The target is sirohydrochlorin cobaltochelatase from Planctomycetaceae.

Target sequence: MSVAVLLIAHGSRRNAANHDLVLLADEIRRIGRYAIIEVSYLELTEPTIDQGGRSCVAAGATEVLMMPYFLSAGVHVVEDLQKHRRQLTEEFPNTQFQLCPPLGLHPLMAEIVLARLEEGQQAAVE

Starting nanobody, numbered sequentially: QVQLQESGGGLVQAGGSLRLSCAASGSISGFNVMGWYRQAPGKQRELLASIIRSLPPFYADSVKDRFTISRDNAKNTVYLQINSLKPEDTAVYYCNSREISLYDPGPDYWGQGTQVTVSS

Predicted complex (target, then binder):
């Protein structure tokens, strides 16, 4: 059994904004809990979600965890992501595609916010 | 700069247990990943277990029912309890420490390793 992570960001025409997802993927890969890590974008840039899903399968994945790198996702975005999951499942019936919840209000978000506030206070002193 | 010192290895009969320790010293800040790896002769170094702050521990499939990682923050020490040992568990066991950083990755810190030898 081989589990892949497919990170999904919104996508931007500005390459710098899209690069953050690549840096996150690199760090998750270095942590080493998952052997297959791919990036994808909902719109505006490649690889698309479908291209990323195909890359995971080509790398040997039997399960793909689709991880939306969004702070929140409205009903229409969730429906669009579910459509991609279903399409990939139909294309690769021997591979399971699971949609993870977005970052949202995970309890760790409070710690992230507090850390950013401390960084902001320290920058103001400089 | 972090220094890591492993201990607790040795020779043990199959079915036995050991508790490995990794004492960390030096300046540790930010979010940190502490992990245990092993390298058997002729094989690649493999991740066995890791601990990240408030997340549940991670275990490789090959060891998840037999190994337990834990952390004592007061002693700045990470432990690996290794039970039901088999001859194929024979390897040098390494502790690793690394700060999670997306824009400015720092170096990994490794201990010297502790030998675990499991006899039939």
């Amino acid at each position: 059994m081989s589990v892949a992570v497919l990170l999904i960001a919104h996508g931007s025409r500005r390459n710098a904004a899209n690069h953050d997802l690549v840096l996150l993927a690199d760090e998750i890969r270095r942590i080493g809990r998952y052997a297959i890590i791919e990036v994808s974008y909902l719109e505006l840039t490649e690889p698309t979600i479908d291209q990323g899903g195909r890359s995971c399968v080509a790398a040997g994945a039997t399960e793909v965890l689709m991880m939306p790198y969004f702070l929140s996702a409205g009903v229409h975005v969730v429906e669009d992501l579910q459509k991609h999951r279903r399409q990939l499942t139909e294309e690769f019936p021997n591979t399971q595609f699971q949609l993870c919840p977005p970052l949202g209000l995970h309890p760790l978000m409070a710690e992230i916010v507090l850390a950013r506030l401390e960084e902001g206070q320290q920058a103001a002193v400089e | 700069q972090v220094q890591l010192q492993e201990s607790g290895g040795g020779l043990v009969q199959a079915g036995g247990s050991l508790r490995l320790s990794c004492a960390a010293s030096g300046s540790i800040s930010g979010f940190n990943v502490m992990g245990w790896y092993r390298q058997a002769p002729g094989k690649q170094r493999e991740l066995l277990a890791s601990i990240i702050r408030s997340l549940p521990p991670f275990y490789a499939d090959s060891v998840k029912d037999r190994f337990t990682i834990s952390r004592d923050n007061a002693k700045n020490t990470v432990y690996l309890q290794i039970n039901s040992l088999k001859p194929e568990d024979t390897a040098v066991y390494y502790c690793n420490s690394r700060e999670i950083s997306l824009y400015d990755p720092g170096p990994d810190y490794w201990g010297q390793g502790t030998q675990v030898t499991v006899s039939s």

All structures and outcomes here are a structural model's predictions, plausible but unverified by measurement.

## Variant 1: positions 98 and 103

Does mutating the binder's arginine 98 to phenylalanine and tyrosine 103 to proline cost affinity? No, predicted affinity rises, and this becomes the parent. In CDR3, Arg98 forms a salt bridge with target Glu27 but sits near the like-charged Arg30. Phe98 packs against target Arg30 and Ile31, plausibly relieving repulsion. Pro103 gives up tyrosine's hydrogen bond to target Asp20 and only grazes Leu23. Elsewhere, binder Gly106 gains a backbone hydrogen bond to Arg30, while binder Arg53 loses its salt bridge to target Glu111. Neither mutation can be credited alone.

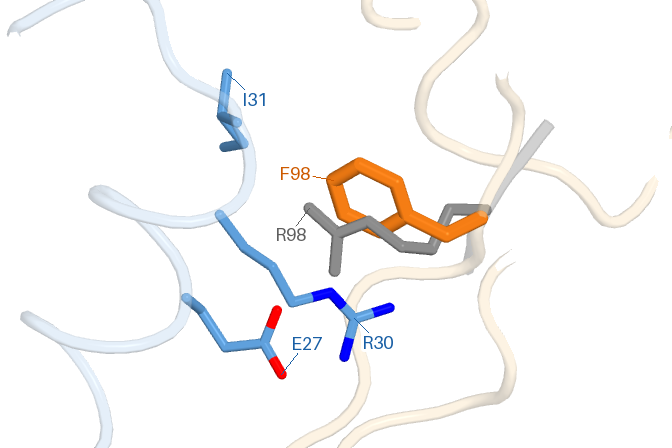
Arginine 98 (old, gray) to phenylalanine (new, orange), with target Glu27, Arg30 and Ile31 (blue). Only one of the repeated predictions is pictured each time, with dashes for its possible hydrogen bonds; the discussion ignores those that don't recur across predictions.

## Variant 2: position 50

How does serine 50 to asparagine affect complex formation? It is predicted to be strongly favoured, giving a new parent. This CDR2 residue keeps its hydrogen bonds to Arg33 in a target loop, now packs against it, and adds a hydrogen bond to the target's Ile31 backbone. The longer amide probably bridges a gap that serine cannot. Binder Pro56 and Ser101 gain backbone hydrogen bonds to target Arg33 and Glu27, respectively, and Arg53's salt bridge returns.

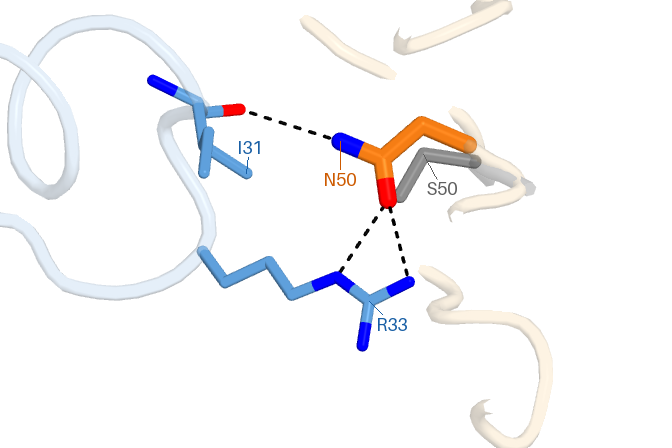
Serine 50 to asparagine, with target Ile31 and Arg33.

## Variant 3: position 58

Is the phenylalanine 58 to leucine variant a stronger or weaker binder than the parent? Weaker, by prediction, so the parent stays. Both CDR2 side chains pack against target Arg33, but an aromatic face may suit arginine's flat, charged end better.

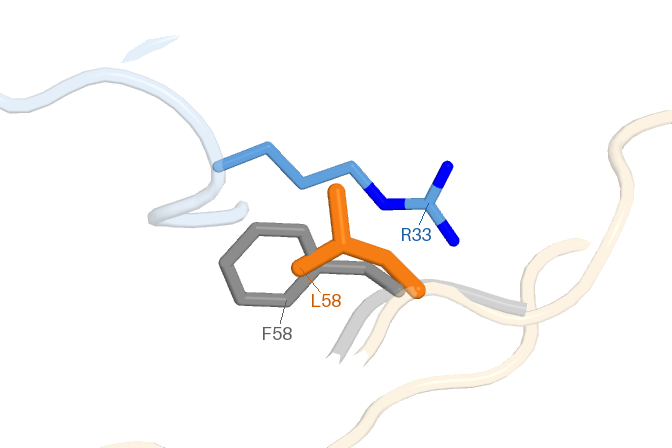
Phenylalanine 58 to leucine, with target Arg33.

## Variant 4: positions 98 and 105

Does mutating phenylalanine 98 to tyrosine and proline 105 to tyrosine cost affinity? Yes, a large loss is predicted, and both are dropped. Tyr98 still packs against target Arg30 and Ile31, while Tyr105, like proline, only brushes the helix. Binder Ser101 loses its bond to target Glu27. These contacts hardly explain so large a loss; proline may help shape CDR3.

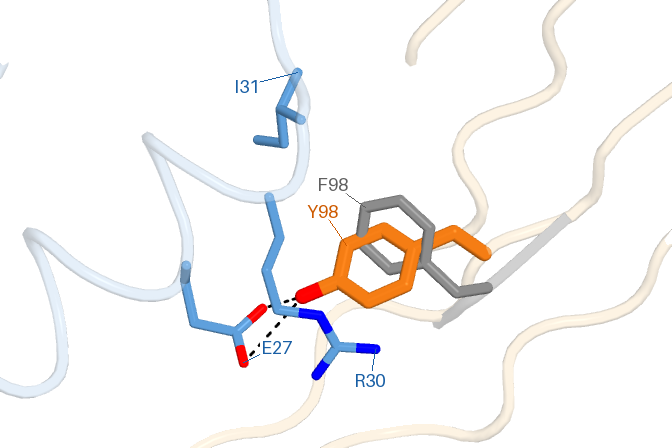
Phenylalanine 98 to tyrosine, with target Glu27, Arg30 and Ile31.

## Variant 5: positions 30 and 53

What do glycine 30 to lysine and arginine 53 to glycine do to complex formation? It is predicted to be favoured, and both are carried forward. The salt bridge to target Glu111 passes from Arg53 in CDR2 to Lys30 in CDR1, while neither glycine has a steady contact. Lysine may reach the acid more comfortably, or glycine may relax CDR2.

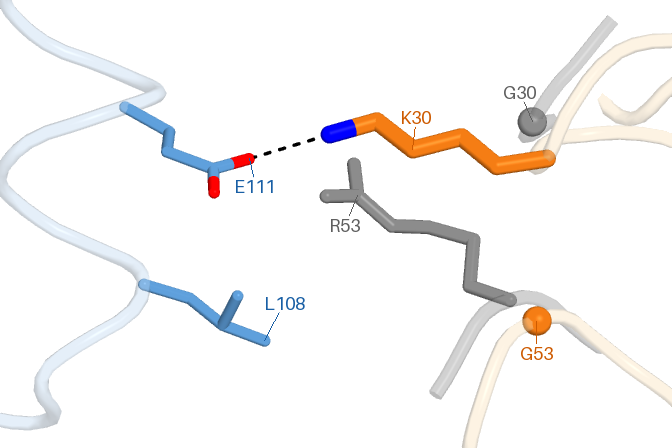
Arginine 53 to glycine and glycine 30 to lysine, with target Leu108 and Glu111.

## Variant 6: positions 52 and 58

Do isoleucine 52 to valine and phenylalanine 58 to leucine make a stronger or weaker binder? The prediction is weaker, so neither is kept. The shorter Val52 loses CDR2 packing against target Ile31 and Arg33. Leu58 packs against target Gly32 and Arg33, but binder Asn50 loses its hydrogen bonds to Arg33. Leu58 is unfavourable alone, so valine's share is unclear.

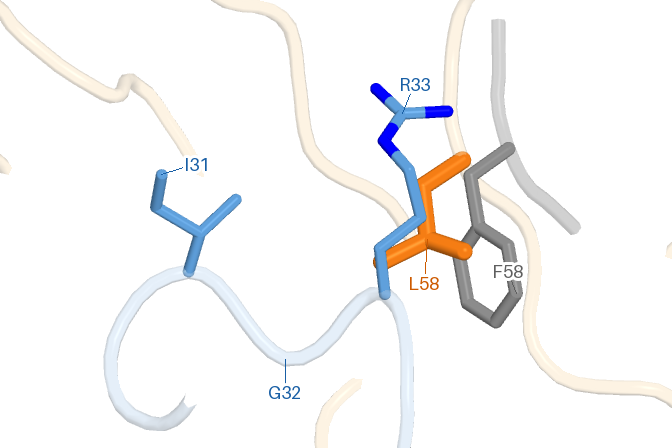
Phenylalanine 58 to leucine, with target Ile31, Gly32 and Arg33.

## Variant 7: positions 58 and 98

Is affinity lost with phenylalanine 58 to tyrosine and phenylalanine 98 to leucine? No, predicted affinity is preserved, and the parent stays. Tyr58 keeps a ring against target Arg33, and Leu98 still packs against target Arg30 and Ile31, suggesting that position 98 needs no ring. The binder's Lys30 salt bridge and Ile52 packing disappear without evident net cost.

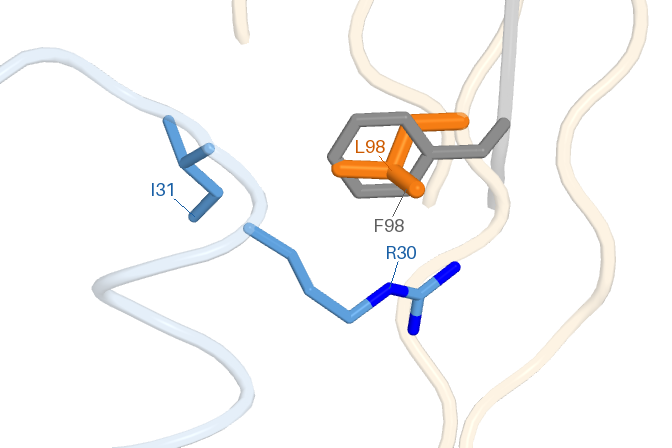
Phenylalanine 98 to leucine, with target Arg30 and Ile31.

## Variant 8: position 56

How does proline 56 to isoleucine affect complex formation? It is predicted to be disfavoured, so proline stays. The backbone hydrogen bond to target Arg33 survives, leaving the contacts no explanation to offer. Proline's rigidity may steady CDR2.

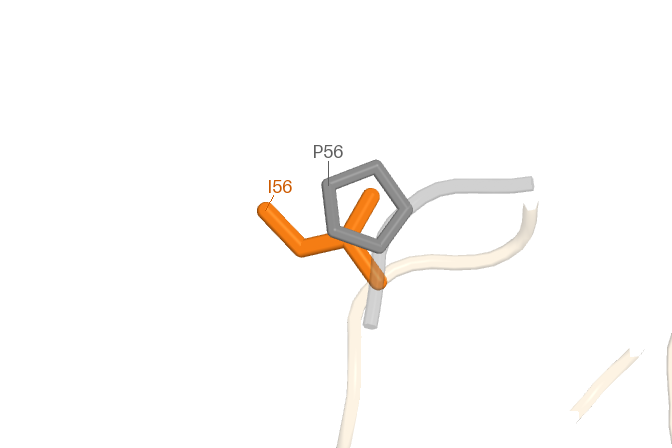
Proline 56 to isoleucine, with no target residue close enough to draw.

## Variant 9: position 52

Is the isoleucine 52 to leucine variant stronger or weaker? Neither: predicted binding is about on par with the parent, which is retained. Leucine only skims target Ile31 and Arg33, where isoleucine packs, so a close fit here seems dispensable.

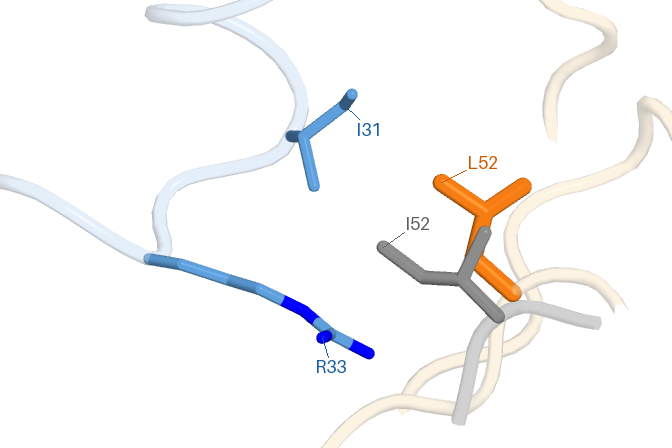
Isoleucine 52 to leucine, with target Ile31 and Arg33.

## Variant 10: position 102

Does the leucine 102 to isoleucine variant lose affinity? No, predicted affinity holds, and the parent is unchanged. Both hydrophobic CDR3 side chains cover Leu23, Leu24 and Glu27 on the target helix. The binder's Ile52 packing and Ser101 hydrogen bond lapse with no apparent penalty.

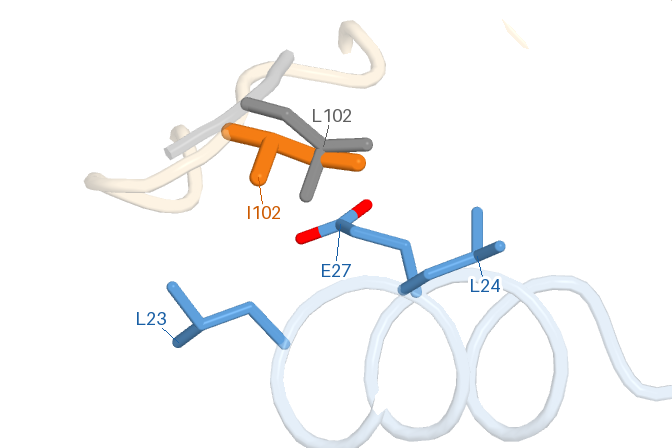
Leucine 102 to isoleucine, with target Leu23, Leu24 and Glu27.

## Variant 11: positions 58 and 102

What do phenylalanine 58 to tyrosine and leucine 102 to phenylalanine do to complex formation? They are predicted to leave it essentially unaffected, and are not adopted. Tyr58 preserves packing against target Arg33, and Phe102 covers the same helical patch as leucine. That patch appears to accept varied hydrophobic shapes.

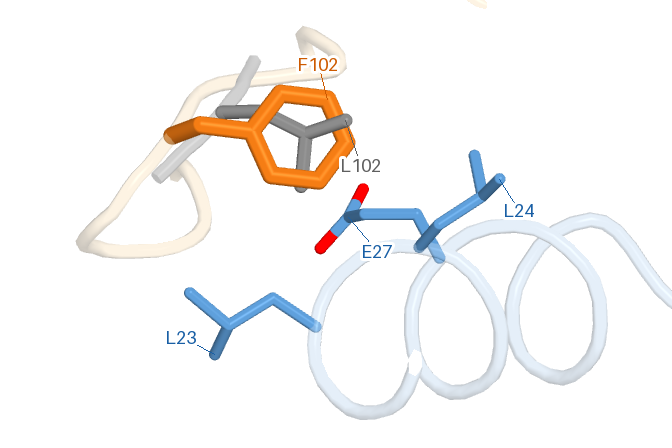
Leucine 102 to phenylalanine, with target Leu23, Leu24 and Glu27.

## Variant 12: positions 57 and 105

Do proline 57 to arginine and proline 105 to methionine strengthen or weaken binding? Predicted binding is far weaker, and both are discarded. In the parent, Pro57 lightly touches target Arg33, and Pro105 grazes target Glu27 and Arg30. The variant cannot be placed reliably, so its contacts are unknown. Loosened loops or repulsion between Arg57 and target Arg33 might be responsible.

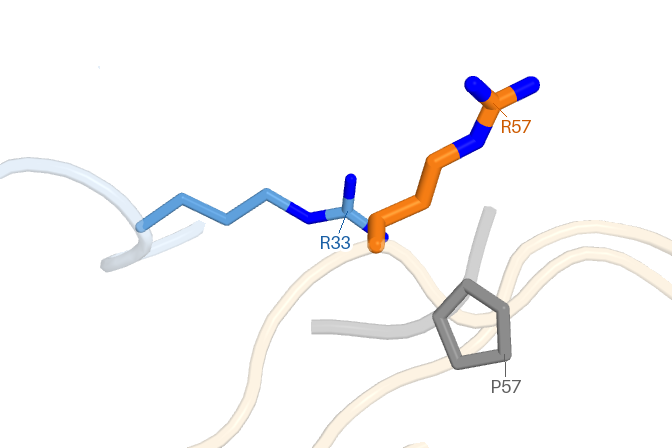
Proline 57 to arginine, laid onto the parent's pose, with target Arg33.

## Variant 13: positions 58 and 106

Does mutating phenylalanine 58 to leucine and glycine 106 to leucine cost affinity? Yes, a loss is predicted, and the parent stands. Leu106 keeps glycine's backbone hydrogen bond to target Arg30. Leu58 still packs against target Arg33, but binder Asn50's backbone bond and Ile52's packing there disappear. Leu58 alone could account for the decline.

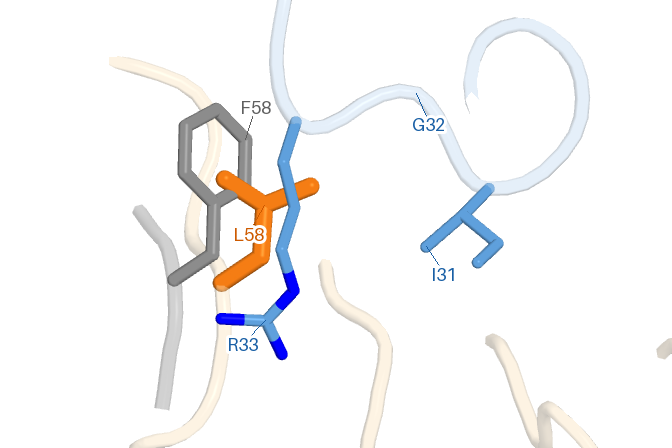
Phenylalanine 58 to leucine, with target Ile31, Gly32 and Arg33.

## Variant 14: positions 101 and 102

How do serine 101 to threonine and leucine 102 to isoleucine affect complex formation? It is predicted to be disfavoured, so neither is kept. Thr101 lacks serine's backbone hydrogen bond to target Glu27, and Ile102 stops packing against target Leu23. Since Ile102 alone is tolerated even without that bond, threonine's branching, perhaps combined with isoleucine's, may distort the loop.

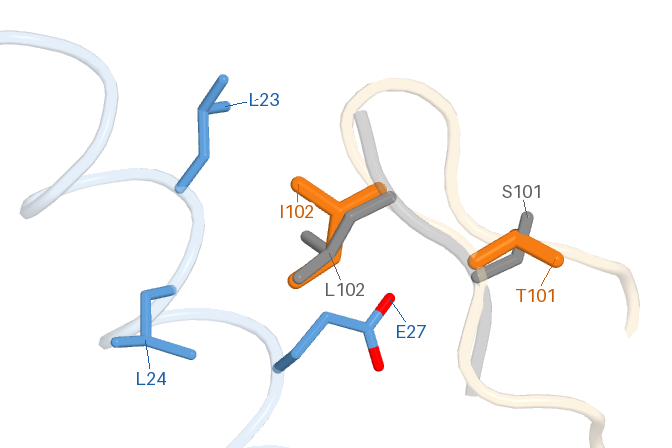
Leucine 102 to isoleucine and serine 101 to threonine, with target Leu23, Leu24 and Glu27.

## Variant 15: position 108

Is the aspartate 108 to glutamate variant stronger or weaker? Neither, according to the prediction, and aspartate stays. The CDR3 salt bridge to target Arg30 vanishes and glutamate finds no steady partner, suggesting that the bridge contributes little.

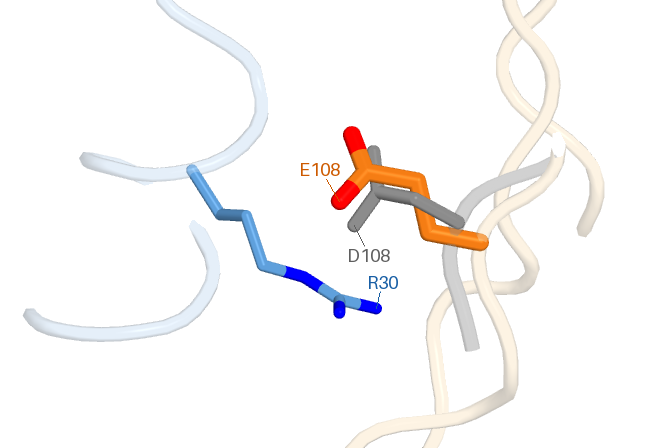
Aspartate 108 to glutamate, with target Arg30.

## Variant 16: position 108

Does the aspartate 108 to asparagine variant lose affinity? No, predicted affinity is maintained, and the parent remains. Neutral asparagine trades the salt bridge for a glancing contact with target Arg30, while binder Glu99 gains a backbone hydrogen bond to it. The charge appears optional.

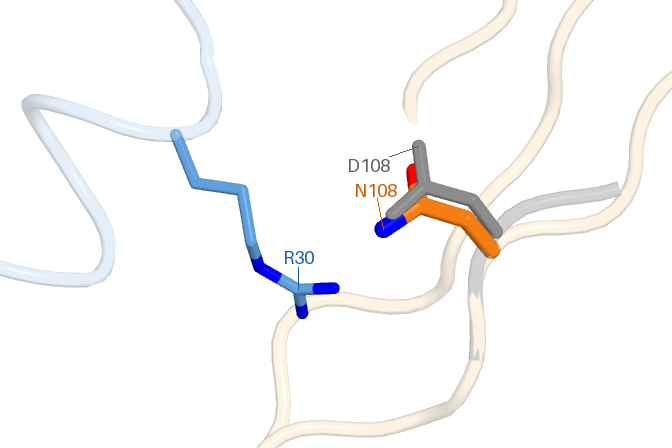
Aspartate 108 to asparagine, with target Arg30.

## Variant 17: positions 52 and 55

What do isoleucine 52 to glycine and leucine 55 to phenylalanine do to complex formation? It is predicted to be disfavoured, and both are dropped. Gly52 loses contact with target Ile31 and Arg33, while Phe55 packs against both, where leucine only grazes Arg33. The binder's Lys30 salt bridge and Asn50's backbone bond to Arg33 also go. Glycine may leave CDR2 too flexible, though neither mutation is tested alone.

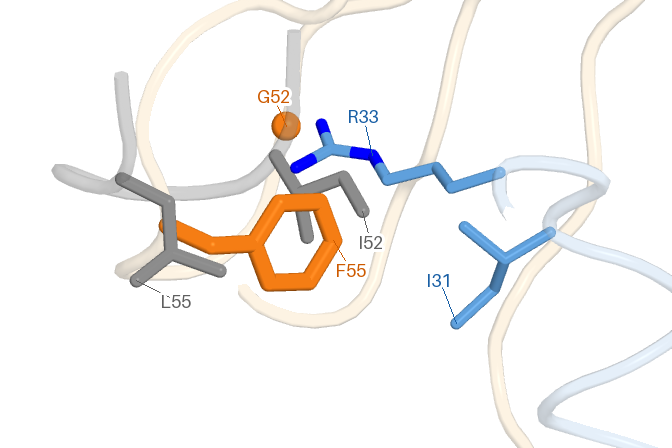
Leucine 55 to phenylalanine and isoleucine 52 to glycine, with target Ile31 and Arg33.

## What this target wants

The best design is variant 5, carrying Lys30, Asn50, Gly53, Phe98 and Pro103. Its interface is modelled with confidence, and its predicted binding far exceeds the starting nanobody's.

Final sequence: QVQLQESGGGLVQAGGSLRLSCAASGSISKFNVMGWYRQAPGKQRELLANIIGSLPPFYADSVKDRFTISRDNAKNTVYLQINSLKPEDTAVYYCNSFEISLPDPGPDYWGQGTQVTVSS

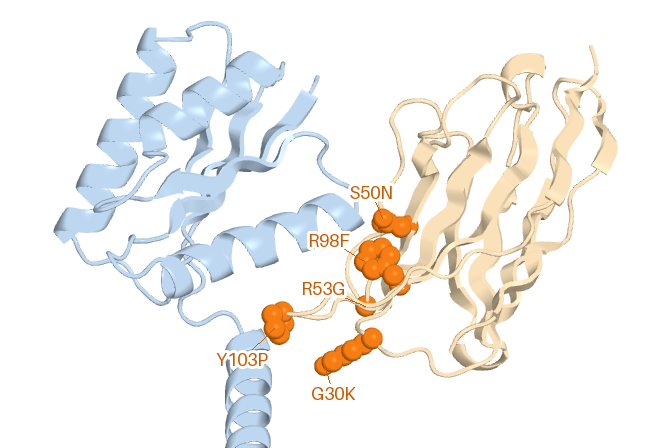
The final complex, with the target pale blue, the binder pale orange and side chains that differ from the start as orange spheres.

Around target Ile31 to Arg33, the predictions favour the hydrogen-bonding Asn50, the clearest single gain, supported by an aromatic residue at binder position 58, Pro56, and isoleucine or leucine at 52. Along the target helix from Leu23 to Ile31, they favour hydrophobic side chains at binder positions 98 (phenylalanine or leucine) and 102 (leucine, isoleucine or phenylalanine). Binder Ile100 packs there too, and Ser101 and Gly106 supply backbone hydrogen bonds. Lys30, introduced with Gly53, pairs with target Glu111, though this bridge and that of binder Asp108 seem less critical.

The predictions argue against leucine at 58 and isoleucine at 56. With less certainty, because these mutations come in pairs, they also disfavour arginine or tyrosine at 98, threonine at 101, shrinking Ile52, and replacing Pro57 or Pro105.